Biochemist: The target is the DNA topoisomerase IB N-terminal domain-containing protein from Enhygromyxa salina: MSPKRSRESSHALLLRNDPQLAAACAGLRYVNAEEPGLGRRRHRRGFGYYDESGVHIETAQIKQRINALAIPPAWTNVWICADARGHVQATGYDDRGRKQYTNHSDWVAVRDRAKFPKLD

The starting design is a 72-residue minibinder: SEDEKIKALFQERKKVFILVIKLLAKTESKEEIREIMEILLEILRKNGGDSPKAKEEYEIVRKDIFEEIDNL

Backbone model:
């Protein structure tokens, strides 16, 4: 007889066993932060953003998306998902050298609902 | 056409939902599956847009999904 499942919801089990399918349910792509992405470089007065080829990004729509992610200024080695539908939108390292993630809001919504059973 | 693209988006998401239903049916009750699908359908509704075609396709997918659960 298998042990009883813990207090995890069925969403939590799906997320753990098949995260690509869970992302697809939210209309997201499950991304690897090691795939090519956009970069951030500190300049004298703020930040510049660069595409996968190292070309400075001037496109207003792309800059608006990045600004909305609110990537902390203290993060270093910043990777930004080129795909607006990636489940992780940015990574970086905080001032203690810990890797940090900015998740897509729809991924957060799927993940958070897995923590709160329907009964409440 | 734009309508064909909208329909294809909703039908592709329905295929994903049916796979999820079949996986959940191995361990979860119909009521639990309905609760999970309500959450995923709401995300689809938000993502699919507010055009009349999108609303039509959403309702088709919603109906088909709950029929799938009922037939488990």
């Amino acid at each position: 007889m298998s042990p009883k499942r813990s207090r995890e919801s069925s969403h939590a089990l799906l997320l753990r066993n098949d995260p690509q399918l869970a992302a697809a349910c939210a209309g997201l792509r499950y991304v690897n932060a090691e795939e090519p992405g956009l970069g951030r470089r500190r300049h004298r007065r703020g930040f510049g953003y660069y595409d996968e080829s190292g070309v400075h990004i001037e496109t207003a729509q792309i800059k608006q998306r990045i600004n909305a992610l609110a990537i902390p200024p203290a993060w270093t080695n910043v990777w930004i998902c080129a795909d607006a539908r990636g489940h992780v939108q940015a990574t970086g390292y905080d001032d203690r050298g810990r890797k940090q993630y900015t998740n897509h809001s729809d991924w957060v919504a799927v993940r958070d609902r897995a923590k709160f059973p329907k009964l409440d | 056409s734009e309508d064909e693209k909208i329909k294809a988006l909703f039908q592709e998401r329905k295929k994903v939902f049916i796979l999820v239903i079949k996986l959940l049916a191995k361990t979860e009750s119909k009521e639990e599956i309905r609760e999970i699908m309500e959450i995923l359908l709401e995300i689809l509704r938000k993502n699919g847009g507010d055009s009349p075609k999108a609303k039509e396709e959403y309702e088709i997918v919603r109906k088909d999904i709950f029929e799938e659960i009922d037939n488990l």

All structures and outcomes here are computed predictions, untested by experiment.

For round one, tag the binder variant R13T+L40M as better, worse or a tie.

Structural biologist: Predicted to be far worse. In the starting binder, R13 on helix 1 hydrogen-bonds to the backbone of target C25, and both it and L40 on helix 2 rest against that cysteine. The variant cannot be placed reliably on the target, and neither substitution can be blamed alone.

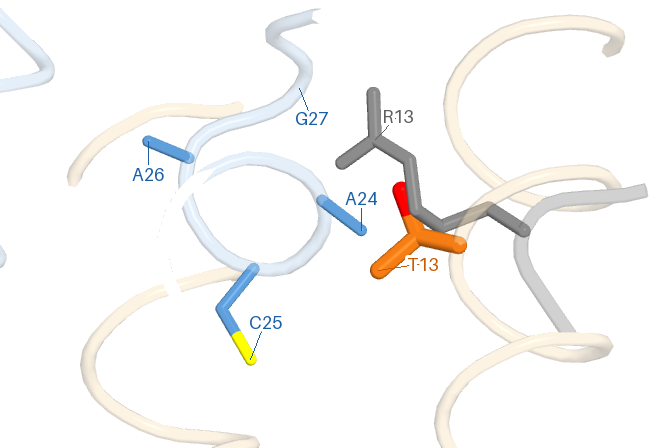
R13T near target C25, with the old side chain gray, the new one orange and target residues blue. Dashes in these pictures mark polar contacts in a single prediction; the text follows the consensus of the predictions, so the two can differ.

Biochemist: How is binding affected by K46E?

Structural biologist: Negatively, with a large predicted loss. Binder K46, on helix 2, forms a salt bridge with target D106, and the variant has no dependable pose. Reversing the charge probably turns attraction into repulsion.

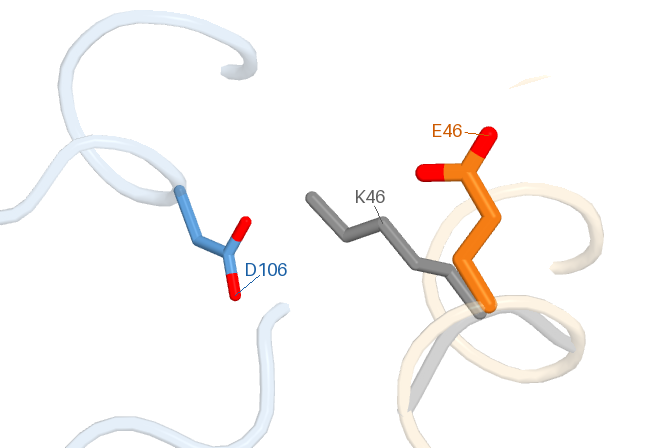
K46E beside target D106, with the variant laid onto the earlier design's pose.

Biochemist: True or false: L40F strengthens binding.

Structural biologist: True, predicted binding improves greatly. Where the leucine meets only target C25, the phenylalanine also reaches L14 and V110, suggesting that the ring fills a hydrophobic hollow more completely. Binder E32 also gains a salt bridge to target R7. The L40F variant becomes the incumbent, the design on which substitutions are made unless a variant beats it.

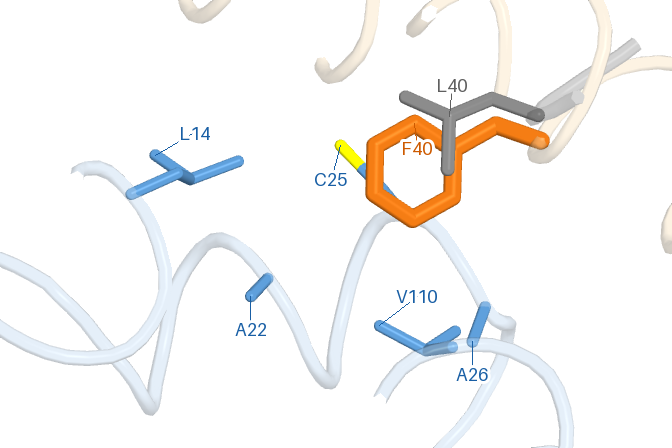
L40F among target L14, C25 and V110.

Biochemist: Categorise R13I: affinity-enhancing, affinity-reducing or affinity-neutral.

Structural biologist: Affinity-reducing, and sharply so in the prediction. The incumbent's R13 lies against target C25, while the isoleucine variant finds no convincing placement. A short, branched side chain may lack the reach and flexibility needed here.

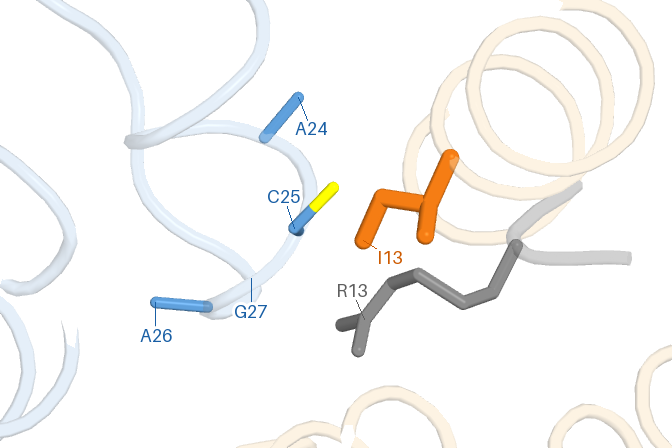
R13I beside target A24, C25 and G27.

Biochemist: Is F40D better, worse or a tie?

Structural biologist: Far worse, as modelled. The binder's ring sits against target L14, C25 and V110, and with aspartate no reliable complex emerges. Burying a charge among those nonpolar side chains is likely to be costly.

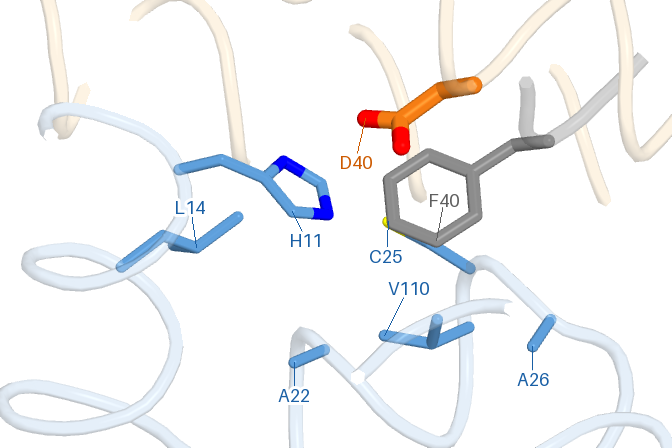
F40D with target L14, C25 and V110.

Biochemist: What does F17V+L23W do to binding?

Structural biologist: It is predicted to weaken it greatly. On helix 1, binder position 17 keeps its contact with target C25. Binder L23 only grazes target L14 and L21, whereas tryptophan settles against L13 and L14. Other contacts appear nearby, and the bridge from binder E32 to target R7 disappears. These changes don't clearly explain the loss, and the substitutions can't be judged separately.

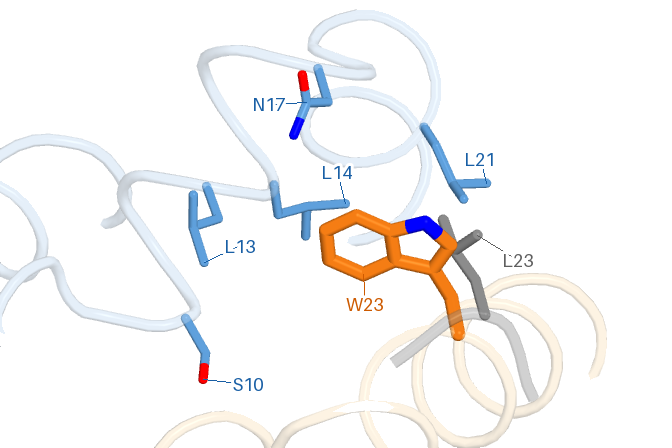
L23W near target L13, L14 and L21.

Biochemist: True or false: E28R improves binding.

Structural biologist: False; computed binding gets much weaker. E28, in the binder's loop, hydrogen-bonds to target S10. Arginine lies against target L13 instead. Binder R13 and V16 also lose touch with target C25, and binder K46 comes close to the similarly charged target R113, so the harm may come from a wider shift of the interface.

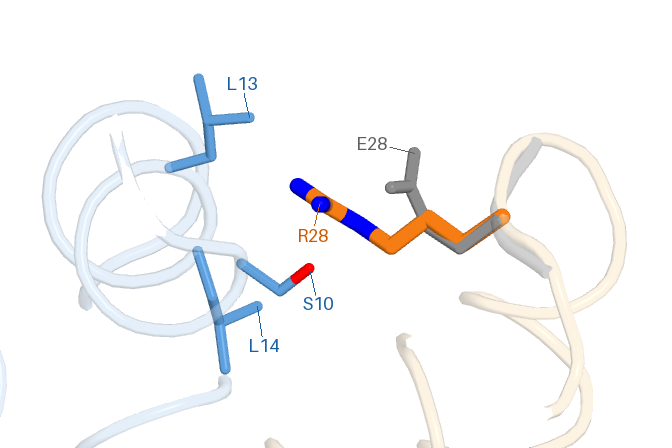
E28R near target S10 and L13, with the old binder laid onto the new pose.

Biochemist: Which affinity category fits R13Y?

Structural biologist: Affinity-reducing, by a wide predicted margin. Arginine rests on target C25, but with tyrosine the binder's position becomes uncertain. Size alone seems insufficient here, since a rigid ring offers neither arginine's flexibility nor its charge.

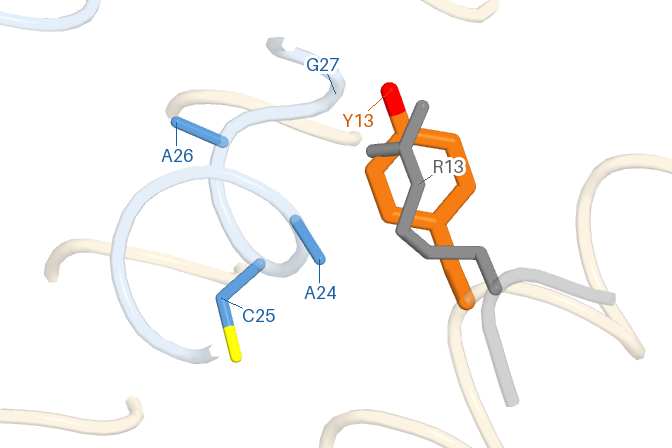
R13Y beside target A24, C25 and G27.

Biochemist: How would you tag E32L: better, worse or a tie?

Structural biologist: Worse, according to the prediction. E32 on binder helix 2 pairs with target R7 and rests against K118, while leucine merely brushes target S10. Binder E28 loses its packing against S10, and a new salt bridge from binder E42 to target R113 doesn't make up the difference. An acid plausibly suits these basic surroundings better.

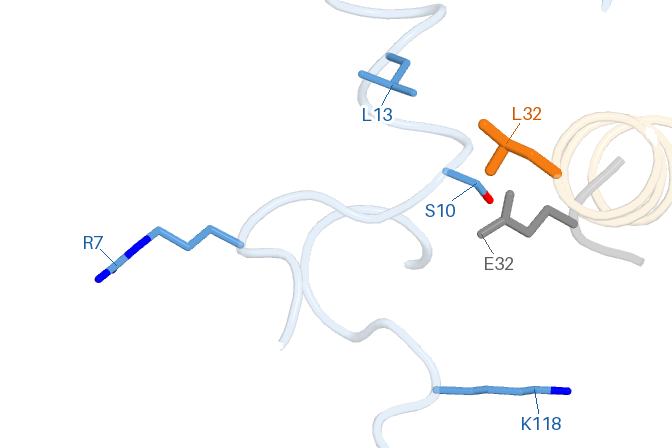
E32L near target R7, S10 and K118.

Biochemist: How is binding affected by E28M?

Structural biologist: It isn't, really, in the prediction, so the incumbent stays. Methionine gives up the hydrogen bond to target S10 and only skims that residue. Binder R13 and V16 leave target C25 and the bridge to target R7 goes, while binder L23, E32 and F40 pick up target L21, S10 and H11, respectively. The hydrogen bond therefore looks dispensable. E28R shares these losses, which suggests that its trouble has more to do with the added positive charge.

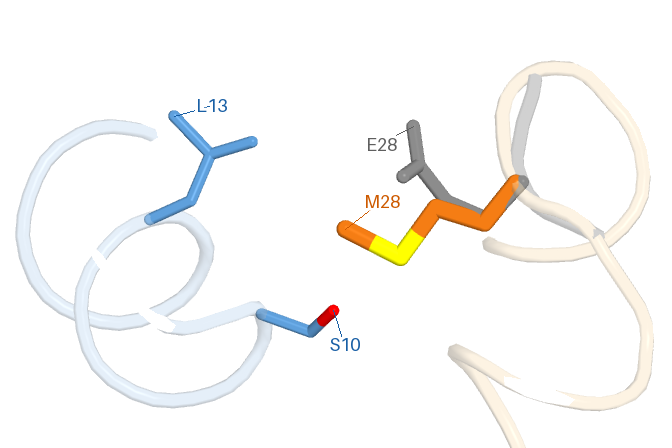
E28M near target S10 and L13, with the old binder laid onto the new pose.

Biochemist: True or false: E35L strengthens binding to the target.

Structural biologist: False; modelled binding is essentially unchanged. Binder E35, on helix 2, has only a glancing contact with target H11, and leucine lies against target L119. Binder E28 gains a salt bridge to target K118 as binder E32 loses its own to target R7. The gains and losses may simply cancel, and the substitution is not carried forward.

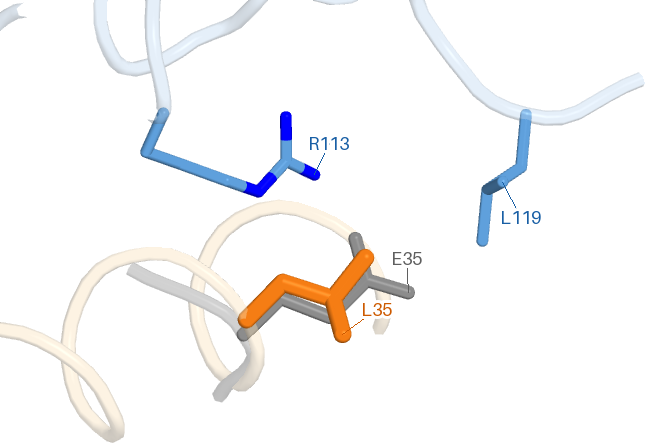
E35L near target R113 and L119.

Biochemist: Is I43E affinity-enhancing, affinity-reducing or affinity-neutral?

Structural biologist: Affinity-reducing, with a large computed drop. I43 on binder helix 2 fits against target A26 and D106, and the glutamate variant yields no trustworthy complex. It probably both removes a nonpolar contact with the alanine and sets one acid beside another.

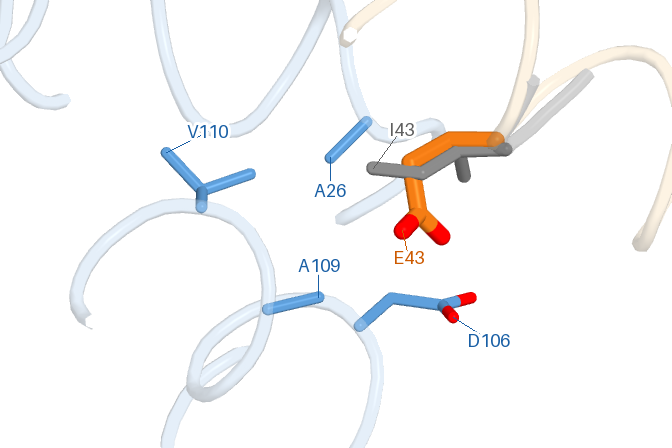
I43E near target A26, D106 and V110, with the variant laid onto the earlier design's pose.

Biochemist: Give F40I a tag: better, worse or a tie.

Structural biologist: Far worse in the prediction. Isoleucine keeps the contact with target C25 but lacks the ring's contacts with L14 and V110, much like the original leucine. Binder R13 also comes away from target C25, and binder I39 from target H11. Being hydrophobic is apparently not enough at position 40; the side chain seems to need the size to span the hollow.

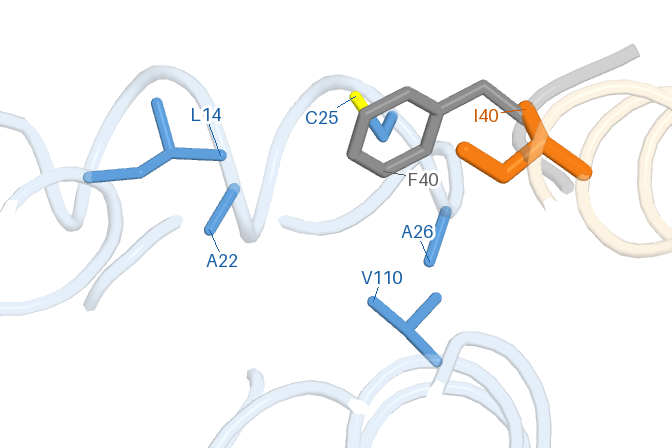
F40I among target L14, C25 and V110.

Biochemist: How does K46E affect binding now that the incumbent carries F40?

Structural biologist: Negatively, and the predicted loss is again large. In this round there is a pose to inspect: the glutamate trades the salt bridge with target D106 for one with target R113, which binder E42 also joins. Meanwhile binder I43 loses target A26 and D106, and binder E32 loses target R7. Repulsion from D106 may push this end of helix 2 out of place, at a cost the new bridges don't repay.

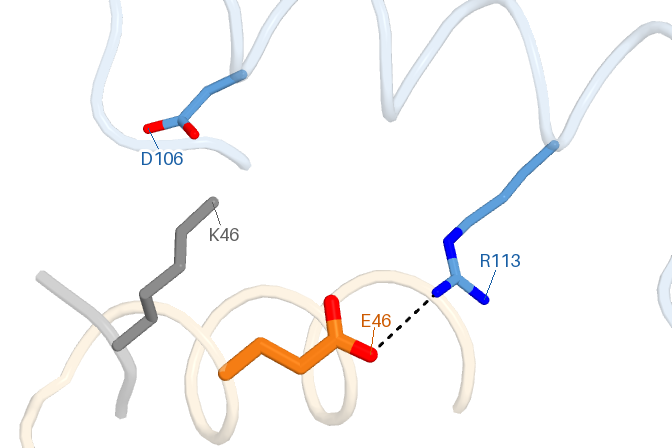
K46E with target D106 and R113.

Biochemist: True or false: Q11K+V20L strengthens binding.

Structural biologist: True, predicted binding improves, and this variant becomes the incumbent, with F40 retained. Both positions are on binder helix 1. Position 11 makes no lasting contact with the target as either glutamine or lysine. Binder V20 touches target L21 and C25, and the longer leucine adds L14, while binder F40 gains target A22. Fuller packing at position 20 is a plausible explanation, but the substitutions arrive together, so neither can take the credit alone.

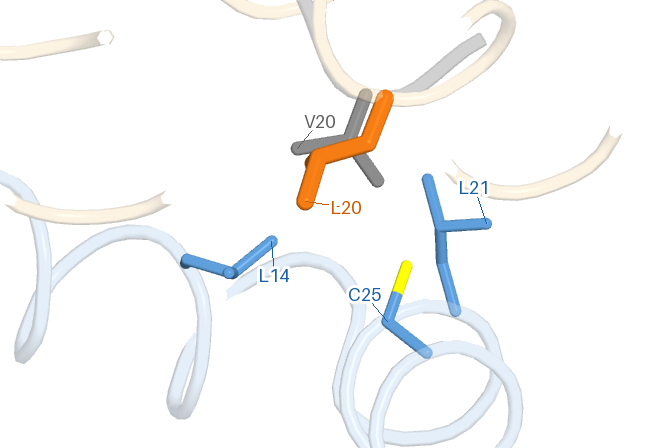
V20L among target L14, L21 and C25.

Biochemist: Categorise R13I on this incumbent.

Structural biologist: Strongly affinity-reducing, as computed. Arginine rests against target C25, whereas isoleucine holds no consistent contact with the target. On the other helix, binder I36 and I39 both lose target H11, hinting that position 13 helps to seat the whole binder.

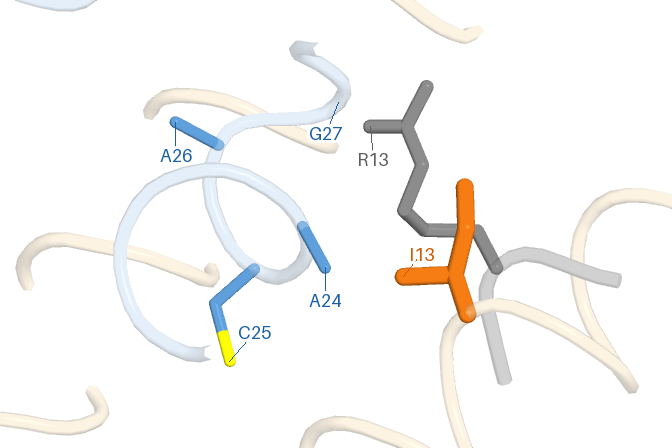
R13I near target A24, C25, A26 and G27.

Biochemist: Does F40A come out better, worse or tied?

Structural biologist: Far worse, by the prediction. In the incumbent the ring touches target L14, A22, C25, A26 and V110. With alanine, the binder has no well-defined place on the target. A lone methyl group would presumably leave most of that hollow empty.

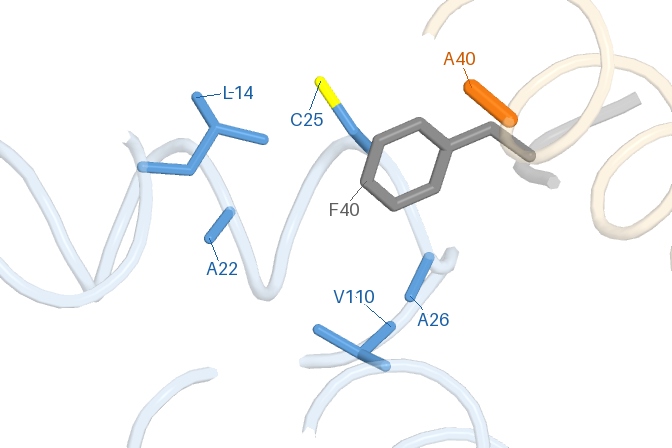
F40A among target L14, A22, C25, A26 and V110.

Biochemist: How is binding affected by R13I+L19K?

Structural biologist: Negatively; it is predicted to weaken, and the incumbent stands. Binder position 13 goes from resting on target C25 to just grazing A24 and G27. Further along helix 1, binder L19 hardly reaches target L21, while lysine lies against it, presumably through the nonpolar part of its chain. The loss is milder than with R13I alone on this incumbent, so L19K may compensate in part, though its effect by itself is unknown.

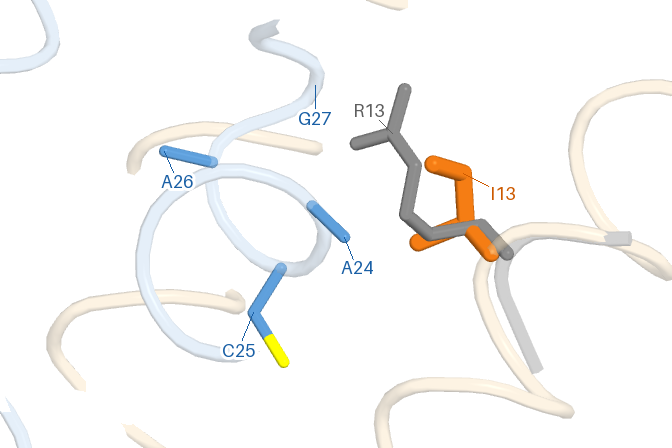
R13I beside target A24, C25 and G27.

Biochemist: Which design is best overall?

Structural biologist: The one carrying Q11K+V20L+L40F, which is predicted to bind far better than the starting design and has a confidently modelled interface. Its sequence is: SEDEKIKALFKERKKVFILLIKLLAKTESKEEIREIMEIFLEILRKNGGDSPKAKEEYEIVRKDIFEEIDNL

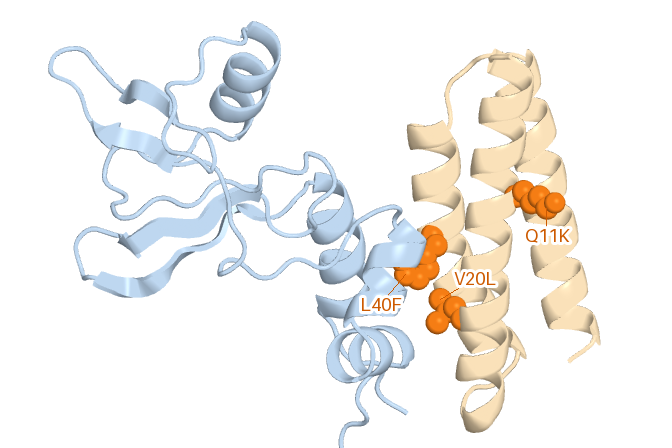
The whole final complex, with the target pale blue, the binder pale orange and the side chains changed by Q11K+V20L+L40F as orange spheres.

Biochemist: What does this target want from a binder?

Structural biologist: The predictions favor thorough nonpolar coverage of the patch around target C25. The clearest preference is for phenylalanine at binder position 40, spanning from target L14 to V110; leucine, isoleucine, alanine and aspartate all fare much worse. On helix 1, binder V16, F17 and L20 gather around the same cysteine, although the support for L20 comes only from a paired substitution. On helix 2, binder I36, I39 and I43 extend the contact to target S10, H11, R113 and A26, and binder N47 hydrogen-bonds to target D106.

Around that core, the predictions favor arginine at binder position 13 over isoleucine or tyrosine, glutamate at 32 over leucine, and lysine at 46 over glutamate, even though 32 and 46 are not among the final design's main contacts. Position 28 tolerates methionine and position 35 tolerates leucine, with no gain from either. The changes to avoid are a smaller or charged side chain at 40, acids at 43 or 46 near target D106, arginine at 28, and the F17V+L23W pair.